# Side-chain changes in a minibinder against NusA

The target was transcription elongation factor NusA from Thermoprotei, possibly a single domain of it.

Target sequence: MWEVKIPLDQICVRTGILCPRCQRLVDTGAVKRFEVDIMRALLELEGRADFKFLKDATYVKSIVSDNTIILLIEVKNANIQSRILTKLGRSLAEKIGKRVRVVNVANNNLRDIASQLVYPARVIGINTLWLPDGTIEHIVRIPRSDKRYLPLNTLTLENILSQITGMNVKIRMEG

Starting binder sequence: GDEVYVYILTDDDGREEVFLENDDGDEDEARRLFLQLRRALGNSRRIRRILRRYRRRLRRFRFRFRDDQ

The predicted pose of the binder on its target:
Amino acid sequence: MWEVKIPLDQICVRTGILCPRCQRLVDTGAVKRFEVDIMRALLELEGRADFKFLKDATYVKSIVSDNTIILLIEVKNANIQSRILTKLGRSLAEKIGKRVRVVNVANNNLRDIASQLVYPARVIGINTLWLPDGTIEHIVRIPRSDKRYLPLNTLTLENILSQITGMNVKIRMEG
Amino acid sequence: GDEVYVYILTDDDGREEVFLENDDGDEDEARRLFLQLRRALGNSRRIRRILRRYRRRLRRFRFRFRDDQ
């Protein structure tokens, strides 16, 4: 039986009443309290035909910035179009009351993750900059004309991308 | 894509520094070029020879030497 994988018991998430084990995961900070609502919304949406890919998905974590939630999931066996992830984000936002950006991190590729995070803004490419001391920066290049499509400011996006990938990420607006 | 930018700049102490930016090209090749240039700093003849070897992949490079100022 295939269902979206979450770090808490599904009954606990659906009811909002956590068993002692799930409560301890929240109390210790392994799972944030707001993430329970996100998991519940995912469980409610996985039954829809256009979101059947969720049955082969794993919930990873959510990052909150202002009124925006960046939802990280892993889906290994499907080509998920950015349009479908955007639709999922809109459906989640309706249930949660905050903007939601869904990012599939299964392949852990900076270009793919950045492209999903900033969609419909485009990623022109990824440049590697070697600094004099030998350290490396990874530069995500985005057209300046696409700045209006960014869900968050560039500094915040740089920090989110760096957190997800473990790389030193910078964004360059070009044009 | 598949271009390399090289900047060799001189600070106030006369020490040369290399910056290399790889535009979606072969990372191993870019790293080798960076390391070769870093080792060749101070020897403009050697630097030019290295850059000539890589010139078809270089879109832009800039030299700035202290003695040019």
């Amino acid at each position: 039986m295939w269902e979206v994988k979450i770090p808490l018991d599904q009954i606990c998430v659906r009811t909002g009443i956590l068993c002692p084990r799930c409560q301890r995961l929240v109390d210790t900070g392994a799972v944030k309290r707001f993430e329970v609502d996100i998991m519940r919304a995912l469980l409610e949406l996985e039954g829809r035909a256009d979101f059947k890919f969720l049955k082969d998905a794993t919930y990873v974590k959510s990052i909150v910035s202002d009124n925006t939630i960046i939802l990280l999931i892993e889906v290994k066996n499907a080509n998920i179009q950015s349009r479908i992830l955007t639709k999922l984000g809109r459906s989640l936002a309706e249930k949660i009351g905050k903007r939601v950006r869904v990012v599939n991190v299964a392949n852990n590729n900076l270009r793919d993750i950045a492209s999903q995070l900033v969609y419909p803004a485009r990623v022109i490419g990824i440049n590697t900059l070697w600094l004099p001391d030998g350290t490396i920066e990874h530069i995500v290049r985005i057209p300046r004309s696409d700045k209006r499509y960014l869900p968050l400011n560039t500094l915040t996006l740089e920090n989110i991308l760096s957190q997800i990938t473990g790389m030193n990420v910078k964004i360059r607006m070009e044009g | 894509g598949d271009e390399v930018y090289v900047y060799i700049l001189t600070d106030d102490d006369g020490r040369e520094e290399v910056f290399l930016e790889n535009d979606d090209g072969d990372e191993d090749e870019a790293r080798r070029l960076f390391l070769q240039l870093r080792r060749a700093l101070g020897n403009s003849r050697r630097i030019r020879r290295i850059l000539r070897r890589y010139r078809r992949r270089l879109r832009r490079f800039r030299f700035r030497f202290r003695d040019d100022q």

All structures and outcomes were computed rather than measured, so every effect on binding should be read as a prediction.

## The third strand

The first design introduced F61M into the binder's third strand, where F61 had no persistent contact with the target. Relative to the starting binder, F61M was predicted to bind better. M61 made no persistent contact either, so the interface did not explain the gain. This variant became the parent, meaning the best design so far and the basis for further changes.

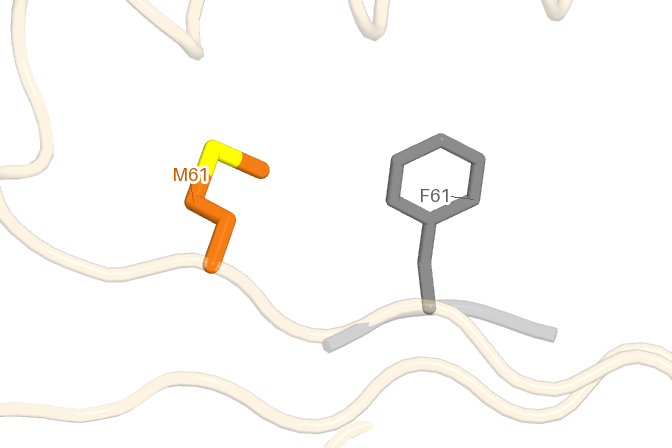
F61M, with the old binder superimposed on the new pose, the old side chain gray and the new one orange; target residues, blue in close-ups, are too distant to appear here. The close-ups each come from a single predicted structure, whose polar contacts are dashed; the text follows the consensus of the predictions, so the two can differ.

## The second strand and the first helix

D23T+F34L altered the binder's second strand and first helix. D23 had rested against target N127 and formed a salt bridge with target R141, while F34 had packed against target W130, L131 and G134. The predicted result was a large setback. The binder could not be placed reliably on the target. Loss of the negative charge or of the aromatic surface may have been responsible, but their effects could not be separated.

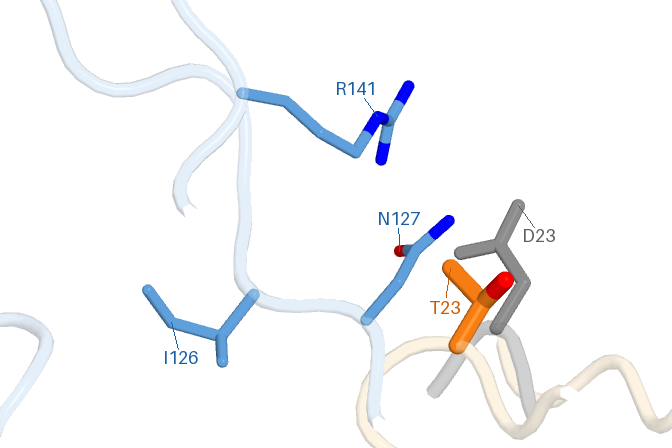
Binder change D23T beside target I126, N127 and R141.

In V18L+R38L, leucine replaced a strand valine that had only grazed target W130, L131 and P132, and a helix arginine that had hydrogen-bonded to the backbone of target P132. Modelled with the target, this variant was seemingly a much weaker binder. No dependable complex emerged. A leucine side chain cannot donate the arginine's hydrogen bond, although added bulk at position 18 might equally have disturbed the strand.

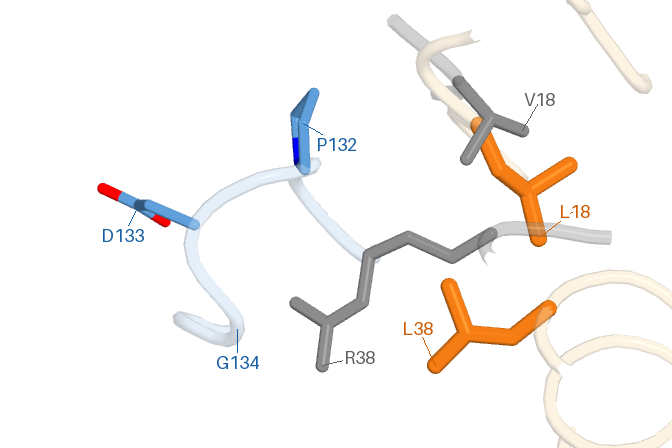
Binder changes V18L+R38L with target P132, D133 and G134.

Both changes in F19L+N22Q lay on the second strand. Binder F19 had covered target L131 and P132, and N22 had touched target W130 while sharing a backbone hydrogen bond with target T128. Relative to the parent, F19L+N22Q was expected to bind far worse, and its position on the target was uncertain. Both substitutions preserved broad chemical character, which suggested that shape mattered at one or both sites.

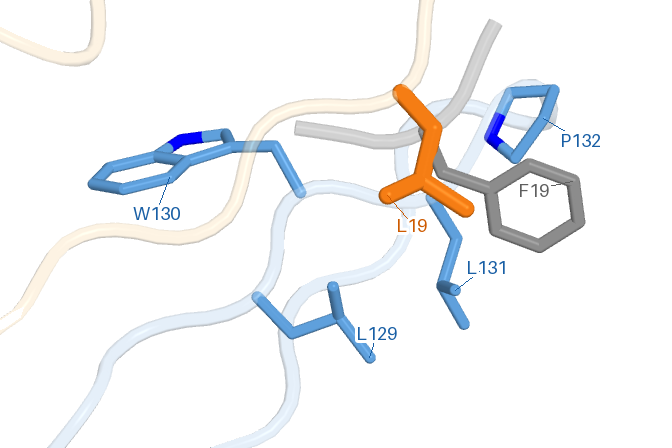
Binder change F19L near target L129, W130, L131 and P132.

L20W+R38Y introduced aromatic residues into both strand and helix. Binder L20 had engaged target W130 through packing and a backbone-to-backbone hydrogen bond, while R38 had bonded to the target's P132 backbone. In the prediction, the pair amounted to a severe setback. Without a trustworthy arrangement to inspect, crowding by either new ring remained only a possible cause.

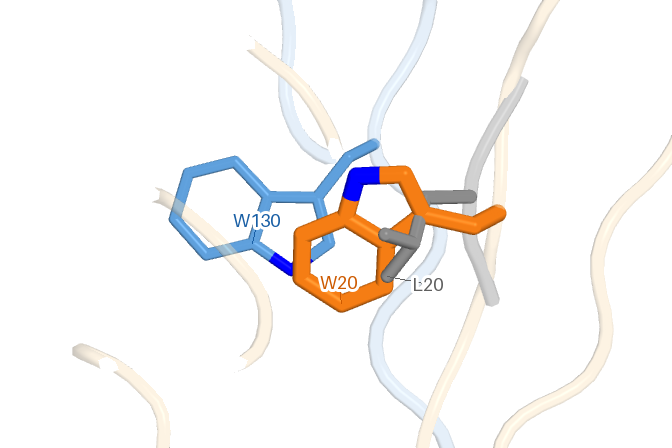
Binder change L20W next to target W130.

N22Y was a single change to the binder asparagine that had paired with the backbone of target T128 and lain against target W130. The modelled variant appeared to be a weaker binder. Y22 kept both interactions and added packing against T128, while binder F19 and E21 gained contact with target L129. However, binder D23 lost its hold on target N127 and R141, and binder E27 lost its hydrogen bond to T128. The new packing apparently did not compensate for these polar interactions.

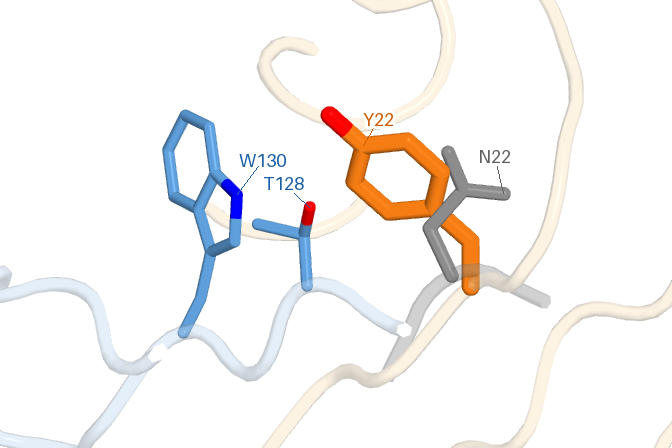
Binder change N22Y with target T128 and W130.

E17Y+V18Y changed adjacent strand residues, of which E17 had leaned on target P132 and V18 had made only glancing contact with target W130 through P132. Compared with the parent, which still carried only F61M, this design was predicted to bind much less well. Its placement was unresolved, so no contacts were available to explain the loss.

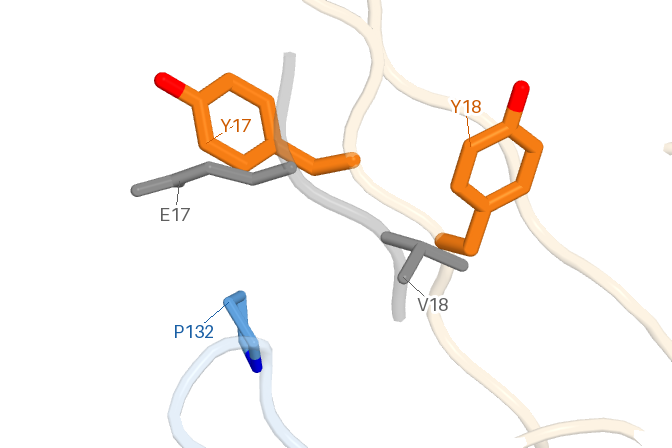
Binder changes E17Y+V18Y near target P132, with the variant superimposed on the parent's pose.

## Strand pairing along target N127 to P132

L20F changed only the binder leucine that had packed against target W130 and bonded to its backbone. The computed outcome was a large setback, with no credible bound arrangement. Phenylalanine is also hydrophobic, so hydrophobicity alone seemed insufficient. Its rigid ring may have fitted poorly beside the tryptophan.

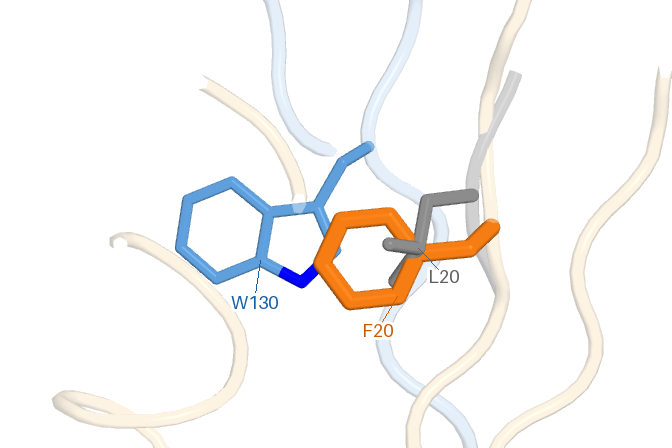
Binder change L20F beside target W130.

F19M+L20G replaced the binder ring that had lain over target L131 and P132 with a flexible chain, and removed the leucine side chain next to target W130. In the model, the variant was seemingly a far weaker binder and found no well-defined position. Glycine can still make backbone hydrogen bonds, but it offers little packing and tends to destabilize strands. The methionine may also have contributed.

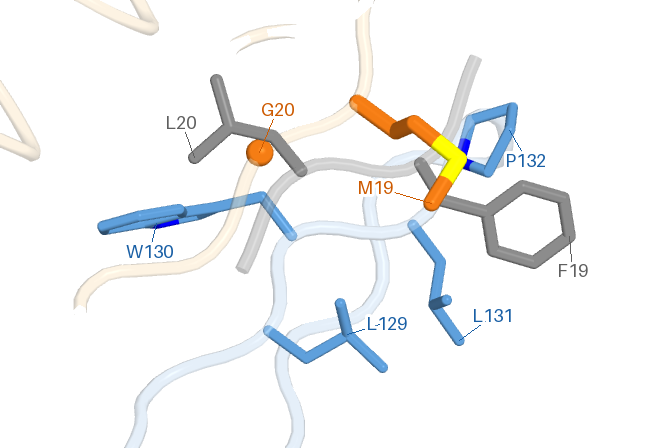
Binder changes F19M+L20G with target L129, W130, L131 and P132.

L20E put a carboxylate where binder L20 had met the ring of target W130. Relative to the parent, L20E was predicted to bind far worse. The complex could not be modelled with confidence, but partly burying a charge beside the tryptophan would plausibly be costly. Together with the aromatic and glycine variants, this suggested that position 20 needed a nonpolar side chain of about leucine's size and shape.

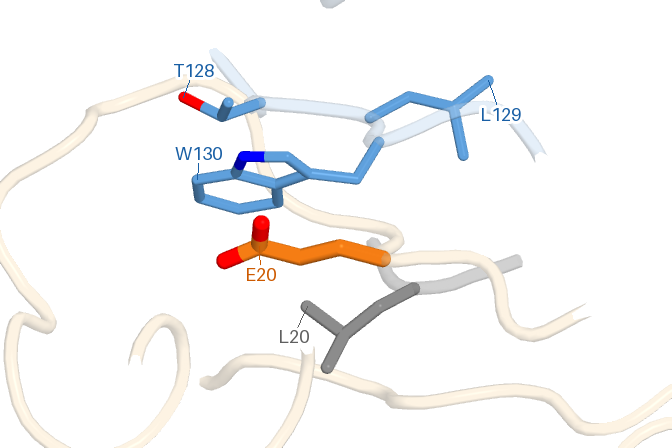
Binder change L20E near target T128, L129 and W130, with the variant superimposed on the parent's pose.

E21Y+E27T exchanged two binder glutamates. On the strand, E21 had packed against and hydrogen-bonded to target N127 and formed a salt bridge with target R172; on the helix, E27 had hydrogen-bonded to target T128. Overall, the pair was a major predicted setback and gave no reliable complex. Tyrosine lacks the charge for the salt bridge, and threonine may have been too short to reach T128, but neither change was examined alone.

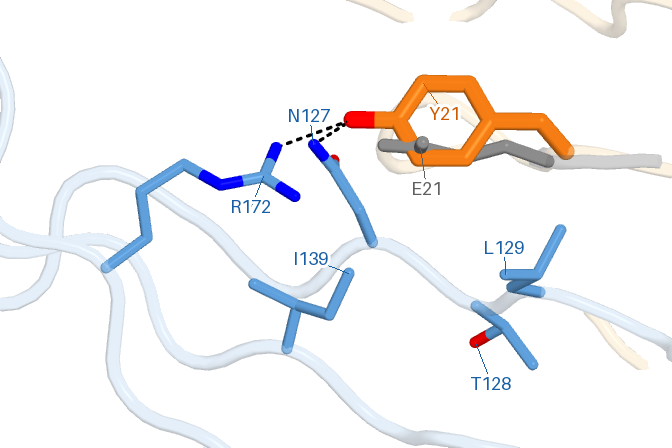
Binder change E21Y among target N127, T128, L129, I139 and R172.

F19W+N22T enlarged the binder ring that had contacted target L131 and P132, and replaced the asparagine beside target T128 and W130. Modelled in complex with the target, the variant seemed a weaker binder. W19 kept the old contacts and also reached target L129, while T22 retained the backbone bond to T128 but no longer touched W130. As with N22Y, binder D23 parted from target N127 and R141, and binder E27 lost its bond to T128. This recurrence suggested that N22 helped to position the surrounding polar groups.

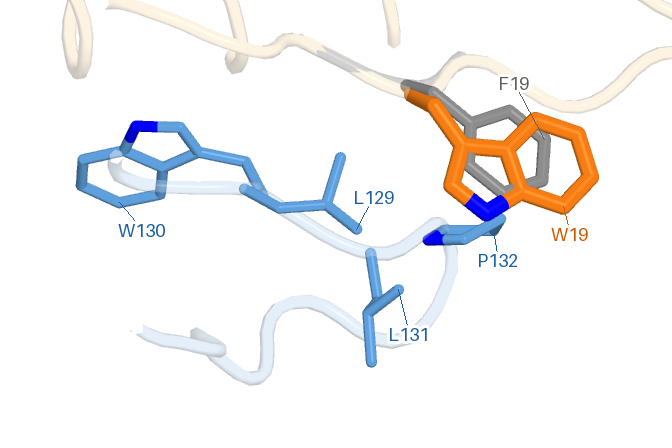
Binder change F19W with target L129, W130, L131 and P132.

## The target's P132 loop and the polar patch around N127

F19Y+F34Y added a hydroxyl to each of two binder rings. F19 had lain against target L131 and P132, and F34 against target W130, L131 and G134. Relative to the parent, F19Y+F34Y was expected to bind better, and both changes joined F61M in the new parent. Y19 packed as before. Y34 stayed against W130 and G134 and hydrogen-bonded to the backbone of L131 and G134, although binder R38 lost its bond to P132. A ring that also satisfied backbone polar groups was a plausible source of the gain, but the two tyrosines were not tested separately.

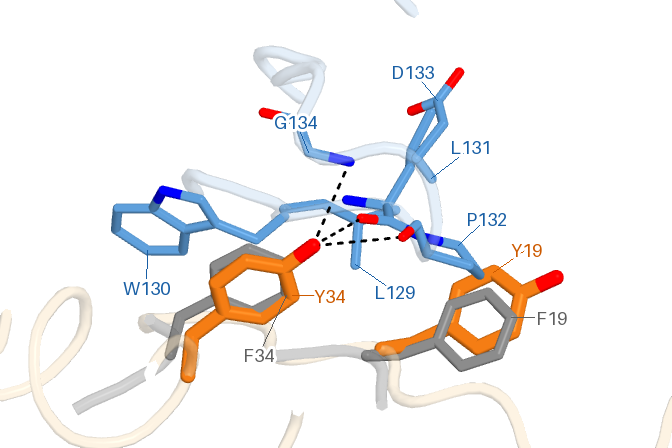
Binder changes F19Y+F34Y along target L129 through G134.

E17S+N22S shortened the binder side chains at position 17, which had touched target P132, and position 22, which had paired with the backbone of target T128. The prediction was a large setback. Both serines kept those contacts, binder Y19 reached target L129, and binder D24 gained a salt bridge with target R111. Against this, binder D23 lost target N127 and R141, and binder Y34 lost its bond to target G134. Replacing N22 again coincided with disruption at D23, though a contribution from E17S could not be excluded.

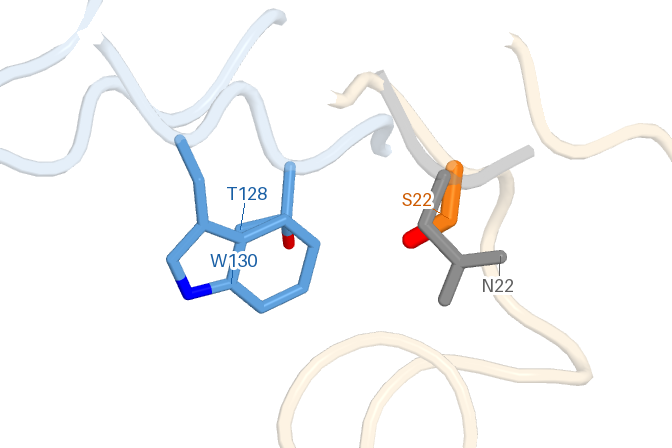
Binder change N22S near target T128 and W130.

D24G+R31Q changed a binder loop aspartate that had made no lasting target contact and a helix arginine that had rested on target W130. The modelled variant was seemingly a stronger binder and became the parent. G24 made no lasting contact and Q31 still rested on W130, so the contacts did not account for the improvement. Glycine may have eased the turn between strand and helix, but that remained conjecture.

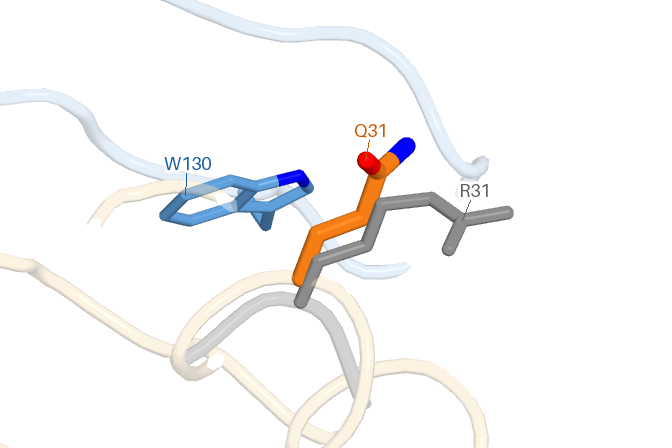
Binder change R31Q beside target W130.

Y7T+D23E combined a change in the binder's first strand, where Y7 had no regular target contact, with a lengthening of the aspartate that had touched target N127 and formed a salt bridge with target R141. Compared with the parent, Y7T+D23E was predicted to bind better, and both changes were kept. E23 preserved the old interactions while adding a hydrogen bond to N127 and packing against R141. Binder R38 also regained its bond to the backbone of target P132. The extra methylene plausibly improved the carboxylate's reach, although T7, still outside the interface, could have acted through the fold.

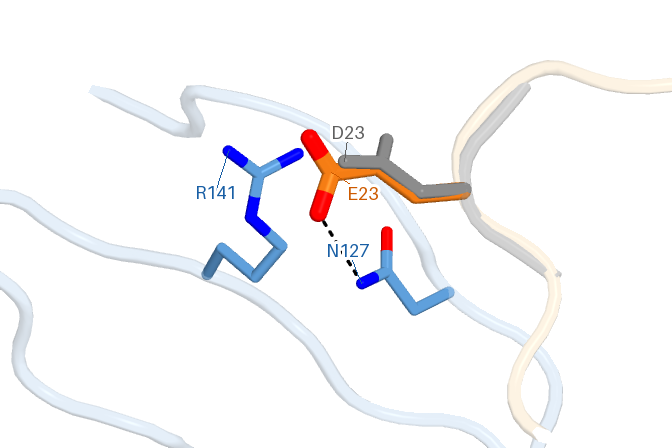
Binder change D23E with target N127 and R141.

A30L+R38H altered the binder helix, where A30 had sat against target W130 and R38 had bonded to the backbone of target P132. In sum, the pair was a large predicted setback and was not retained. L30 still touched W130, but H38 only brushed P132. Binder Q31 gained a hydrogen bond to W130 and binder Y19 met target L129, whereas binder E23 lost its hydrogen bond to target N127 and its packing against target R141. The bulkier leucine may have shifted the helix, or the shorter histidine may have held the target loop less well.

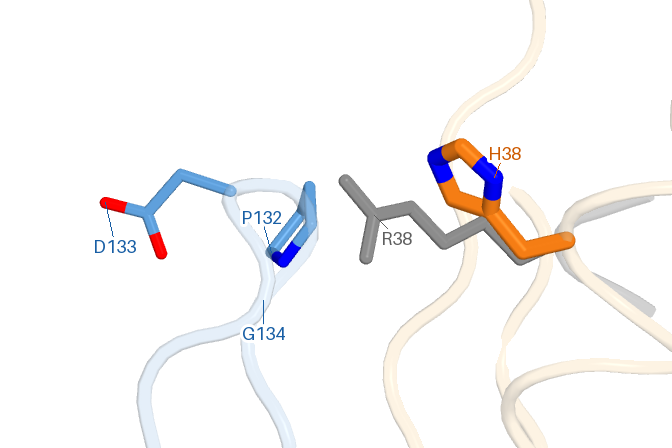
Binder change R38H near target P132, D133 and G134.

## The interface as a whole

The best design carried Y7T+F19Y+D23E+D24G+R31Q+F34Y+F61M. It was predicted to bind far better than the starting binder, and its interface was modelled with confidence.

Final binder sequence: GDEVYVTILTDDDGREEVYLENEGGDEDEAQRLYLQLRRALGNSRRIRRILRRYRRRLRRMRFRFRDDQ

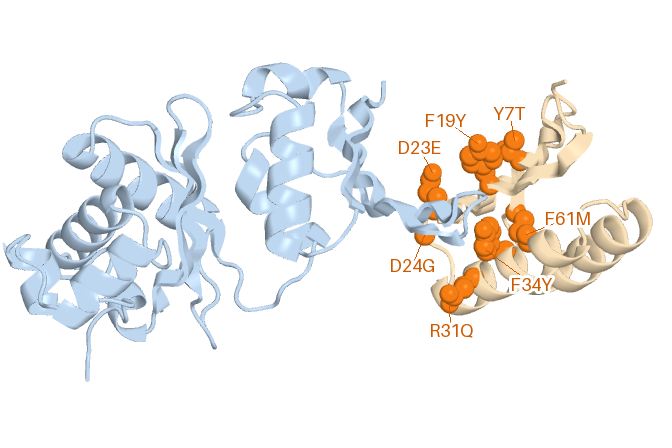
The whole final complex, with the target pale blue, the binder pale orange and side chains that differ from the start shown as orange spheres.

The predictions favored a binder that paired its second strand with the target, using the backbones of L20 and N22 to bond to target W130 and T128, respectively. Binder L20, N22, A30, Q31 and Y34 surrounded the target tryptophan. Leucine at position 20 had the clearest support, since either an aromatic or an acidic replacement alone was enough to weaken predicted binding greatly. Asparagine was preferred at position 22, where every design carrying a substitute fared worse.

On one side of this core, the models favored acidic binder residues, with E21 facing target R172, E23 facing target R141, both bonding to target N127, and E27 bonding to target T128. On the other side, they favored tyrosines at binder positions 19 and 34 against target L131 and the adjoining loop, with E17 and R38 retained beside target P132. These preferences rested on paired changes and were correspondingly less certain.

The predictions argued against changing the size or polarity of L20 and, more tentatively, against enlarging V18 or A30, replacing R38, or removing the interfacial carboxylates. Extra contact did not ensure better predicted binding, as packing against target L129 was gained only in designs that lost ground. The favored designs preserved the fit around target W130 together with the polar contacts at target N127 and R141.